Client: The target is the bacterial enamine deaminase RidA.

Target sequence: MKHFFFTLFSLFAFTAKAQTFKNPESLFDPTPYGFSHASSVAMPGEFVFISGQSGGLGKEHILNSDFREQTQVALNNIVTVLDSYNLKPENIMKITILIVNHSPEKLKIWNEEIKKVWKNKPFPASTLIPVPKLAIDGMLIEVDATAFKATK

Starting minibinder: GETLTERLYKKLSEKDKKKFDKQMERFLKYYGIDDEELKELYRKINLMQFMANKGYSEILRKALNQ

Folding the sequences together gives this model.
């Protein structure tokens, strides 16, 4: 009877983060630019592949001619898709940004706008690609994203 | 005077003003937006999205020179 009390088996419940963001110290700090060097997920869970979002407003895809406004709308469209899955920007693991006629000024605008959306949450892994044209005339930016919804 | 956001808001029917205001209140609360500059930004964006989806597209296109 007593020796069974002394052989108590301890169960460790490790709660691993389903999503991690990593910035090795030997690389430059990417956070002023609104990204992380890497992100990873631990299964099980659901991947949500979000099609590239433009700065188009509503069902008729009404485009403002201003790059900053299209950027703001594109990010809001990403958030709209996330919301339909009960997800938030911090669930995004990777983004790809396509910018027509890219410039240092457009990079600065992107950095400012992504920081407004992510605030102080970990930024996703990111690739920004200058392009000559996007799918619809008047599009100045397109943002695709991959998000993860962890099970339990 | 009047900002673009104020001019567009006035174009809404009274029913749509009530709908928009309620949606905007939920949006700000859900995303924890308390900075006044960000509130104005998101009010503009969400109003334009609302108008684009609620039959105000021609008013919005005209305001954006589309």
């Amino acid at each position: 009877m007593k020796h069974f009390f002394f052989t108590l088996f301890s169960l460790f419940a490790f709660t691993a983060k389903a999503q991690t963001f990593k910035n090795p110290e030997s690389l430059f700090d990417p956070t002023p630019y609104g990204f992380s060097h890497a992100s990873s997920v631990a299964m099980p869970g659901e991947f949500v592949f979000i099609s590239g979002q433009s700065g188009g407003l509503g069902k008729e895809h009404i485009l403002n001619s201003d790059f900053r406004e299209q950027t703001q709308v594109a990010l809001n469209n990403i958030v709209t898709v996330l919301d339909s899955y009960n997800l938030k920007p911090e669930n995004i693991m990777k983004i790809t940004i396509l910018i027509v006629n890219h410039s240092p000024e457009k990079l600065k605008i992107w950095n400012e706008e992504i920081k407004k959306v992510w605030k102080n949450k970990p930024f996703p892994a990111s690739t920004l690609i200058p392009v000559p044209k996007l799918a619809i005339d008047g599009m100045l930016i397109e943002v695709d994203a991959t998000a993860f919804k962890a099970t339990k | 005077g009047e900002t673009l956001t104020e001019r567009l808001y006035k174009k809404l029917s009274e029913k749509d003003k009530k709908k928009f205001d309620k949606q905007m209140e939920r949006f700000l609360k859900y995303y924890g937006i308390d900075d006044e500059e960000l509130k104005e930004l998101y009010r503009k964006i969400n109003l334009m999205q609302f108008m684009a989806n609620k039959g105000y597209s021609e008013i919005l296109r005209k305001a954006l020179n589309q």

Consultant: All the structures and binding outcomes here are computational estimates, and none has been measured.

Client: Binder Leu4, in helix 1, has no steady target contact. Can L4R be regarded as beneficial for engaging the target?

Consultant: Yes, it is predicted to help, so this mutant becomes the incumbent, the design that further replacements build on. Arg4 forms a salt bridge with target Glu69, and binder Lys44 gains a hydrogen bond to target Gln72. Pairing opposite charges probably puts an idle position to work.

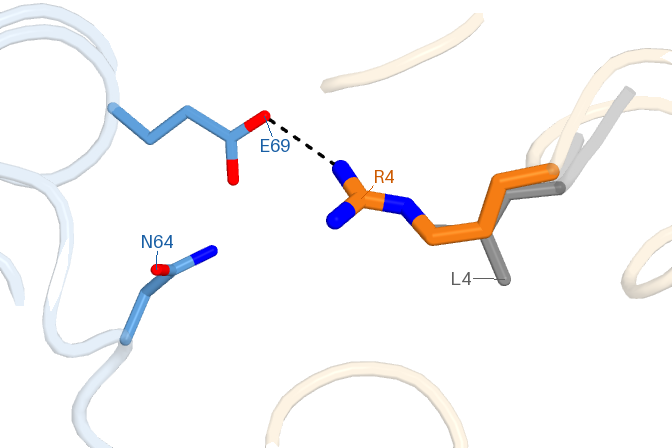
L4R near target Asn64 and Glu69, with the old side chain gray, the new one orange and target residues blue. Each close-up shows one of several predicted models, with close polar atoms joined by dashes; the description keeps to bonds found in a majority of the models.

Client: Binder Asn53, in helix 3, rests against target Gly58 and hydrogen-bonds to the backbone of target Lys59. Does N53T weaken binding?

Consultant: Yes, the prediction says it does. Thr53 only grazes Gly58, apparently too short to keep the backbone bond. Binder Glu58 also ends up near the like charge of target Glu60.

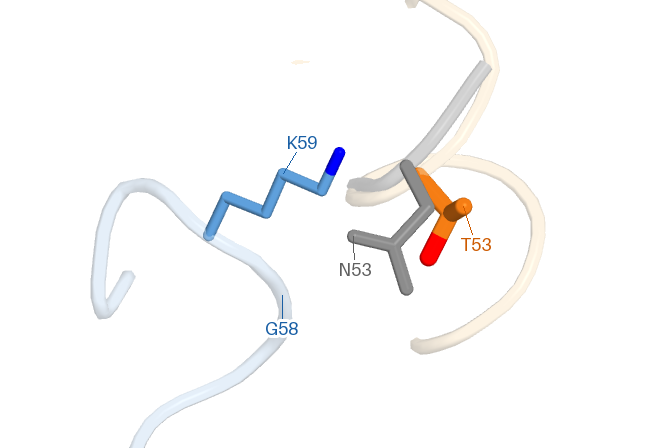
N53T beside target Gly58 and Lys59.

Client: Binder Gly32, in a loop, just brushes target Lys119. Tighter or looser binding after G32Y?

Consultant: Looser, as modelled. Tyr32 makes only glancing contact with target Lys88 and Lys119. The loop may need glycine's backbone freedom.

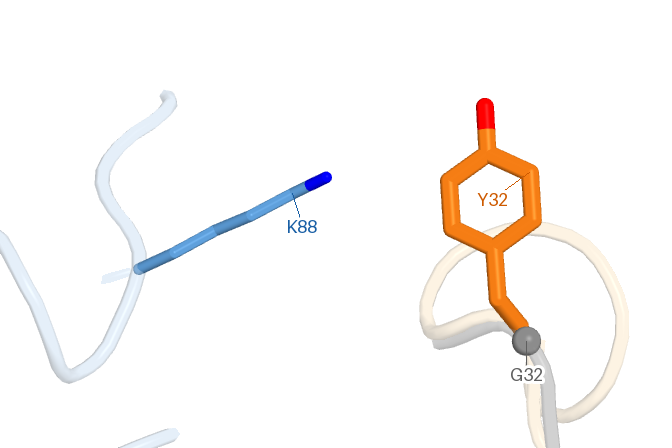
G32Y with target Lys88.

Client: Binder Leu60, in helix 4, lightly touches target Leu57 and Ile62. Is L60E beneficial?

Consultant: No, it is predicted to be highly detrimental, and no reliable bound arrangement emerges. A carboxylate may be poorly tolerated beside those hydrophobic residues, or leucine may support the binder's own fold.

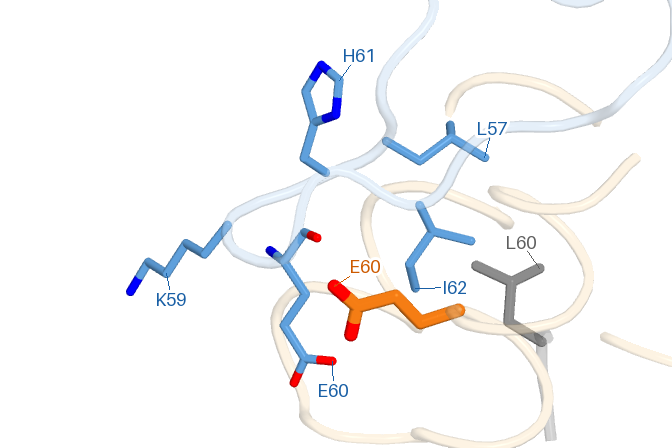
L60E laid onto the earlier design's pose, near target Leu57, Glu60 and Ile62.

Client: Binder Lys44, in helix 3, has a salt bridge to target Glu69 and a hydrogen bond to target Gln72. Does K44Y weaken binding?

Consultant: Yes, it is expected to. Tyr44 lies against Glu69 and hydrogen-bonds to it, which seemingly cannot repay the loss of the charge pair and the Gln72 bond.

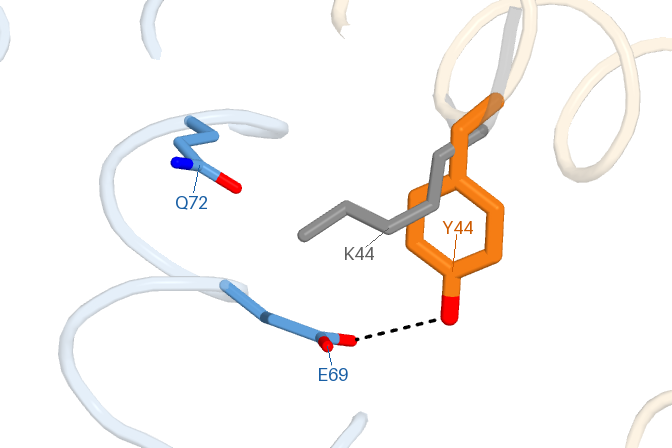
K44Y with target Glu69 and Gln72.

Client: Tighter or looser when K44L replaces that same lysine?

Consultant: Much looser, by prediction, and the binder cannot be placed with confidence. Leucine offers neither lysine's charge nor tyrosine's hydrogen bond, which may explain the steeper decline.

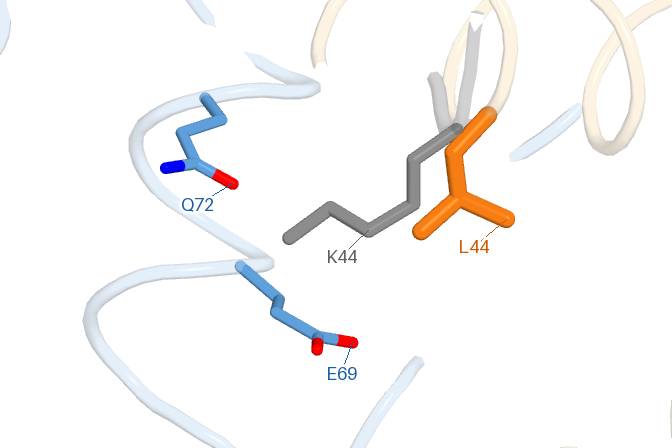
K44L with target Glu69 and Gln72.

Client: Binder Leu38, in helix 3, leans on target Lys116. Can L38I be considered beneficial?

Consultant: No, it is computed to be inconsequential, so Leu38 stays. Ile38 meets Lys116 too, as one might expect from such a similar side chain.

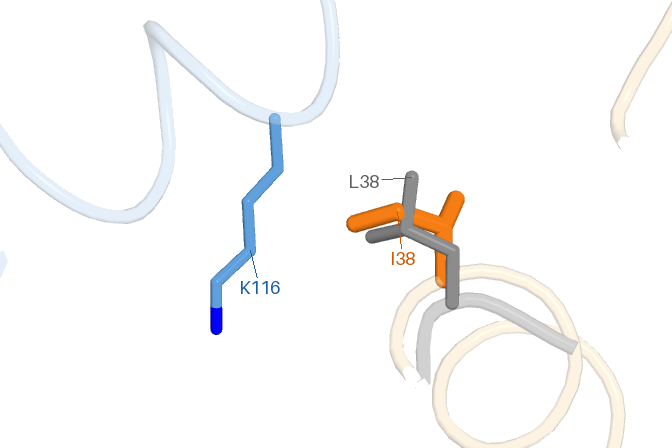
L38I beside target Lys116.

Client: Binder Leu64, in helix 4, sits against target Asn64. Does L64A weaken binding?

Consultant: Yes, predicted binding falls sharply, leaving no trustworthy complex. Leucine's bulk may be needed to seat helix 4 against the target or the rest of the binder.

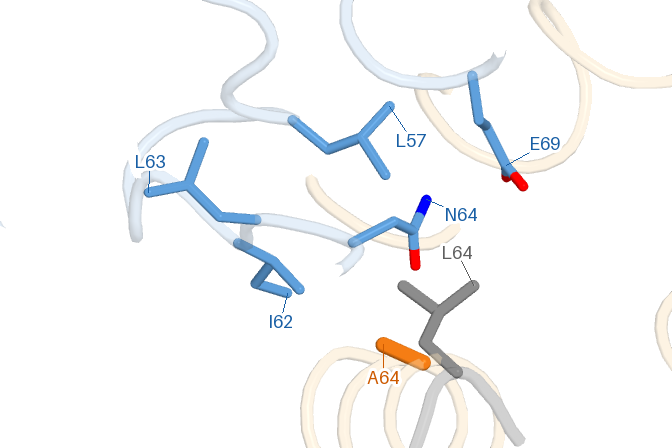
L64A near target Leu57, Ile62 and Asn64.

Client: Back to binder Leu38 and its contact with target Lys116. Tighter or looser after L38A?

Consultant: Neither, really, in the prediction, and the incumbent stands. Ala38 has no lasting target contact, suggesting that leucine's packing here contributes little.

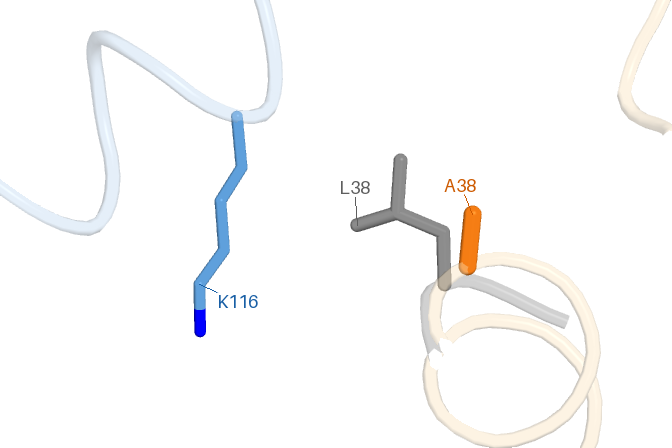
L38A beside target Lys116.

Client: Binder Tyr31, in helix 2, lies against target Val79. Is Y31H beneficial for engagement?

Consultant: Yes, the modelled binding improves, and this becomes the incumbent. His31 hydrogen-bonds to target Asp83 and makes a backbone hydrogen bond with target Lys119, while binder Tyr30 gains one with target Lys88. The smaller polar ring may let this stretch settle into a better hydrogen-bonding position.

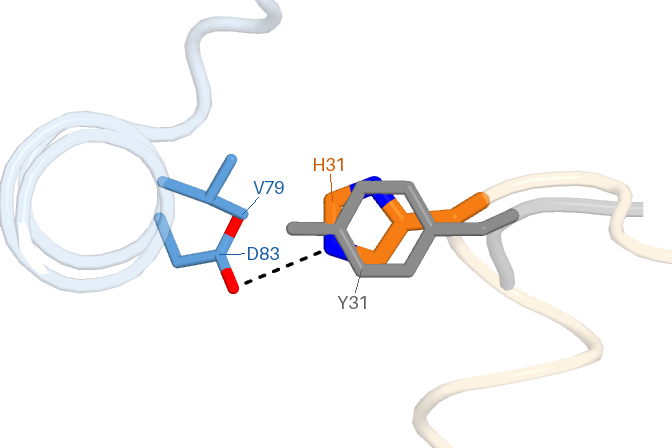
Y31H with target Val79 and Asp83.

Client: In binder helix 2, Tyr30 packs against target Lys88 as well as making that backbone bond. In helix 4, Ser57 hydrogen-bonds to target Glu60, and Leu60 skims target Leu57 and Ile62. Do Y30L, S57Y and L60S together weaken binding?

Consultant: Yes, severely, according to the prediction, which yields no dependable binding geometry. Losing Leu60 is a plausible cause given L60E, but the replacements' effects cannot be separated.

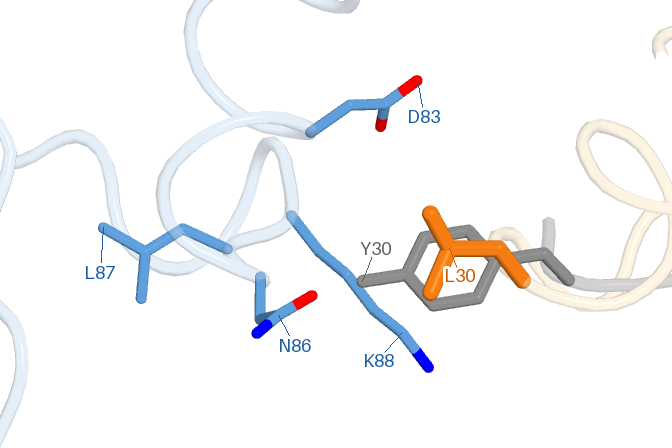
Y30L near target Asp83, Asn86, Leu87 and Lys88.

Client: Binder Met48, in helix 3, rests on target Leu57. Tighter or looser with K44Q, M48R and L60I, which also replace the lysine holding target Glu69 and Gln72 and that lightly touching leucine?

Consultant: Far looser, as computed. Gln44 makes no steady contact, and binder Leu41 leaves target Gln72. Yet Arg48 keeps the Leu57 contact and pairs with Glu69, Ile60 packs against target Ile62, and hydrogen bonds appear elsewhere. Losing Lys44 may outweigh these gains, though this mutant does not isolate it.

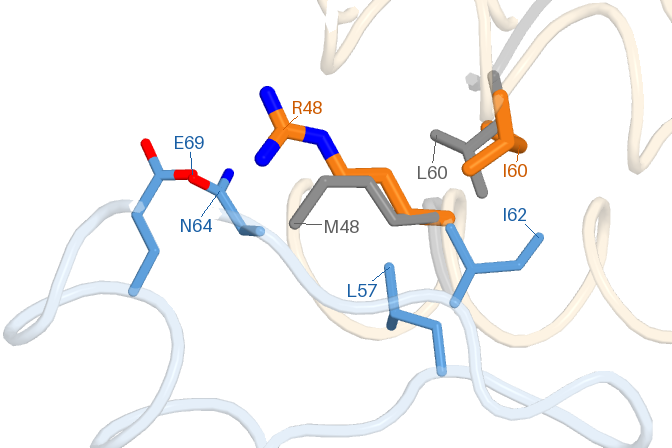
M48R and L60I with target Leu57, Ile62, Asn64 and Glu69.

Client: Binder Phe27, in helix 2, grazes target Asn76, Val79 and Asp83. In helix 3, Leu38 meets target Lys116, and Tyr42 brushes target Asn76, Lys116 and Val117. Can F27M, L38D and Y42W together be regarded as beneficial?

Consultant: Yes, they are predicted to be, and all three enter the incumbent. Met27 has no stable target contact, Asp38 forms a salt bridge with target Lys119, and Trp42 just reaches target Val79. Binder Gln49 adds a hydrogen bond to target Asn76. An acid plausibly suits this lysine-bearing patch, but the credit belongs to the combination.

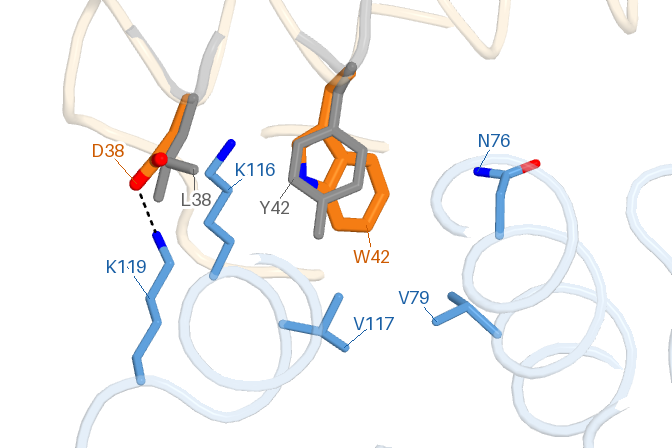
L38D and Y42W among target Asn76, Val79, Lys116, Val117 and Lys119.

Client: Binder Tyr30 still holds target Lys88, binder Leu60 skims target Leu57 and Ile62, and binder Leu64 meets target Asn64. Do Y30F, L60R and L64R weaken binding?

Consultant: Yes, the expected loss is large. Phe30 keeps the backbone bond and packs along target Asn86, Leu87 and Lys88, and Arg60 pairs with target Glu60. However, Arg64 finds no steady partner, and binder Lys44, Gln49 and Ser57 lose hydrogen bonds to target Gln72, Asn76 and Glu60, respectively. Exchanging the leucines for charged residues may unsettle helix 4, although no single replacement can be blamed.

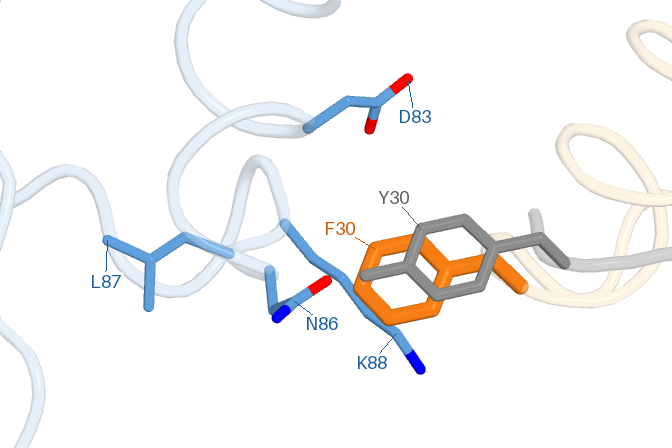
Y30F near target Asp83, Asn86, Leu87 and Lys88.

Client: Binder Leu41, in helix 3, lies against target Gln72. Tighter or looser after L41Y?

Consultant: Tighter, as modelled, making this the incumbent. Tyr41 keeps that contact, reaches target Lys116 and hydrogen-bonds to target Glu113. Its longer, hydroxyl-tipped side chain seems suited to spanning these polar helical residues. Binder Tyr30 also gains packing with target Asn86 and bonds to the backbone of target Asn86 and Leu87, while binder Gln49 loses its bond to target Asn76.

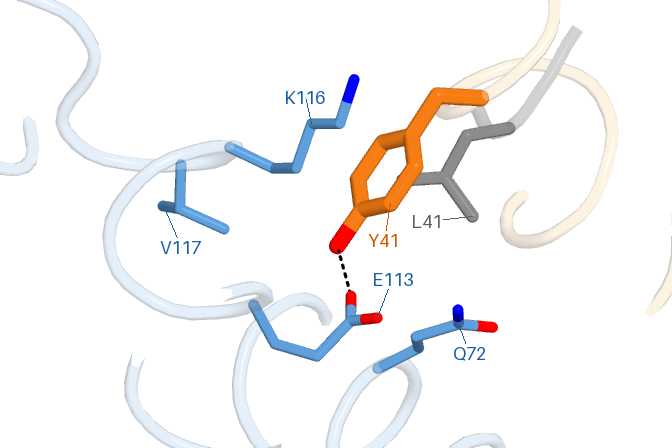
L41Y with target Gln72, Glu113, Lys116 and Val117.

Client: Binder Arg61, in helix 4, forms a salt bridge with target Glu60 and rests on target Ile62. Is R61K beneficial?

Consultant: No, it is inconsequential in the prediction, so Arg61 stays. Lys61 preserves those interactions, suggesting that either long, positive side chain serves.

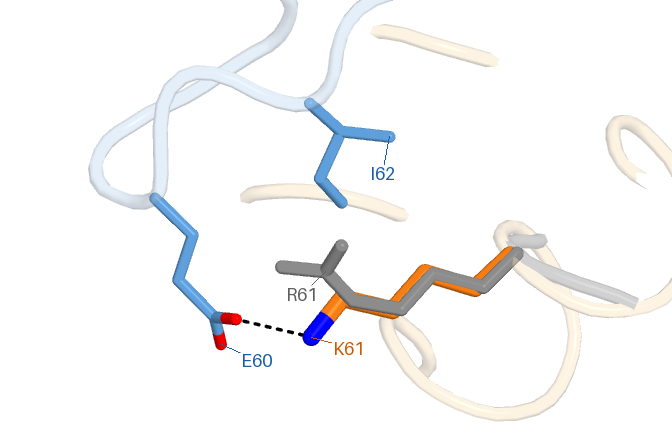
R61K with target Glu60 and Ile62.

Client: In binder helix 3, Glu37 pairs with target Lys116, while Gln49 lies on target Leu57 and hydrogen-bonds to target Asn77 and the Gly58 backbone. Do E37A and Q49M weaken binding when joined by R61Y, at the arginine just discussed?

Consultant: Yes, computed binding weakens. Ala37 loses its partner, Met49 keeps only the Leu57 packing, and Tyr61 merely grazes target Ile62. Binder Ile45 and Asn53 also lose packing with target Val73 and Gly58, respectively. The combined loss of salt bridges and hydrogen bonds is the likely cause.

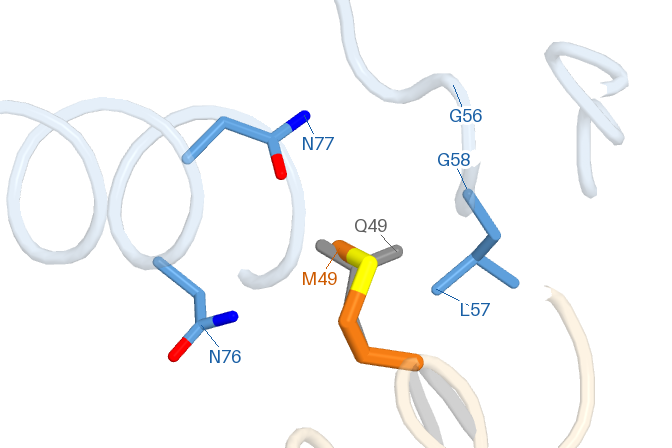
Q49M among target Gly56, Leu57, Gly58, Asn76 and Asn77.

Client: Binder Glu6, in helix 1, makes no consistent target contact. Tighter or looser after E6Q?

Consultant: Neither, really, by prediction, so it is not kept. Gln6 does not engage the target either, which probably explains the indifference.

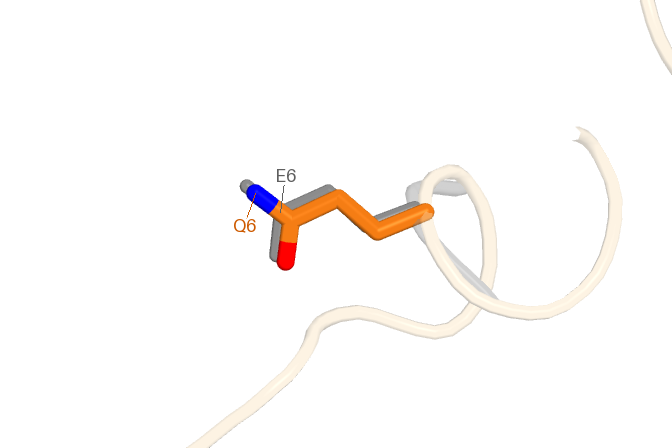
E6Q, with no target residue close enough to be drawn.

Client: Which design is best overall, and what does this target want from a binder?

Consultant: The incumbent carrying L4R, F27M, Y31H, L38D, L41Y and Y42W is best. It is predicted to bind far better than the start, with a confidently modelled interface.

Its sequence: GETRTERLYKKLSEKDKKKFDKQMERMLKYHGIDDEEDKEYWRKINLMQFMANKGYSEILRKALNQ

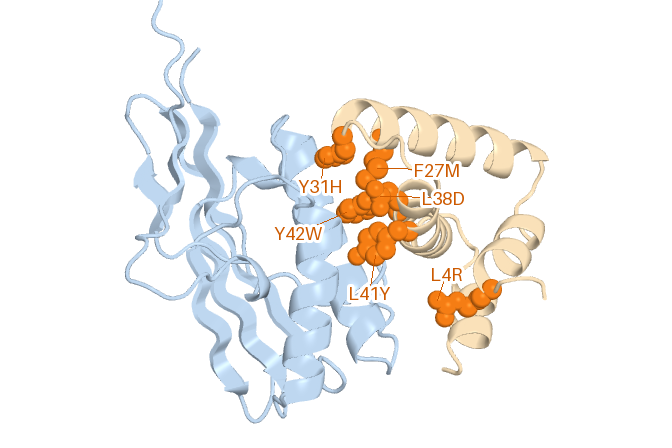
The whole final complex, with the target pale blue, the binder pale orange and side chains that differ from the start as orange spheres.

Consultant: The predictions favor a central helix 3 that mixes packing with hydrogen bonds. Binder Trp42 and Ile45 cover the surface around target Val73, Asn76, Val79 and Val117, while binder Met48 and Ala52 cover target Leu57. Binder Tyr41 supplies a ring for packing and a hydroxyl for target Glu113. The amides of binder Asn46, Gln49 and Asn53 bond to target Asn76, Asn77 and the backbone of Gly58 and Lys59.

Around that center, they favor complementary charges: binder Arg4 and Lys44 for target Glu69, arginine or lysine at binder position 61 for target Glu60, and binder Glu37 and Asp38 for target Lys116 and Lys119. Binder His31 and Ser57 offer hydrogen bonds to target Asp83 and Glu60, and binder Tyr30 holds the target loop from Asn86 to Lys88.

On the binder, the predictions argue against replacing Lys44 with an uncharged residue, shortening Asn53, putting a bulky ring at Gly32, charging Leu60 or shrinking Leu64. Even a leucine with little target contact can matter, and a new salt bridge does not guarantee better predicted binding when established interactions are lost.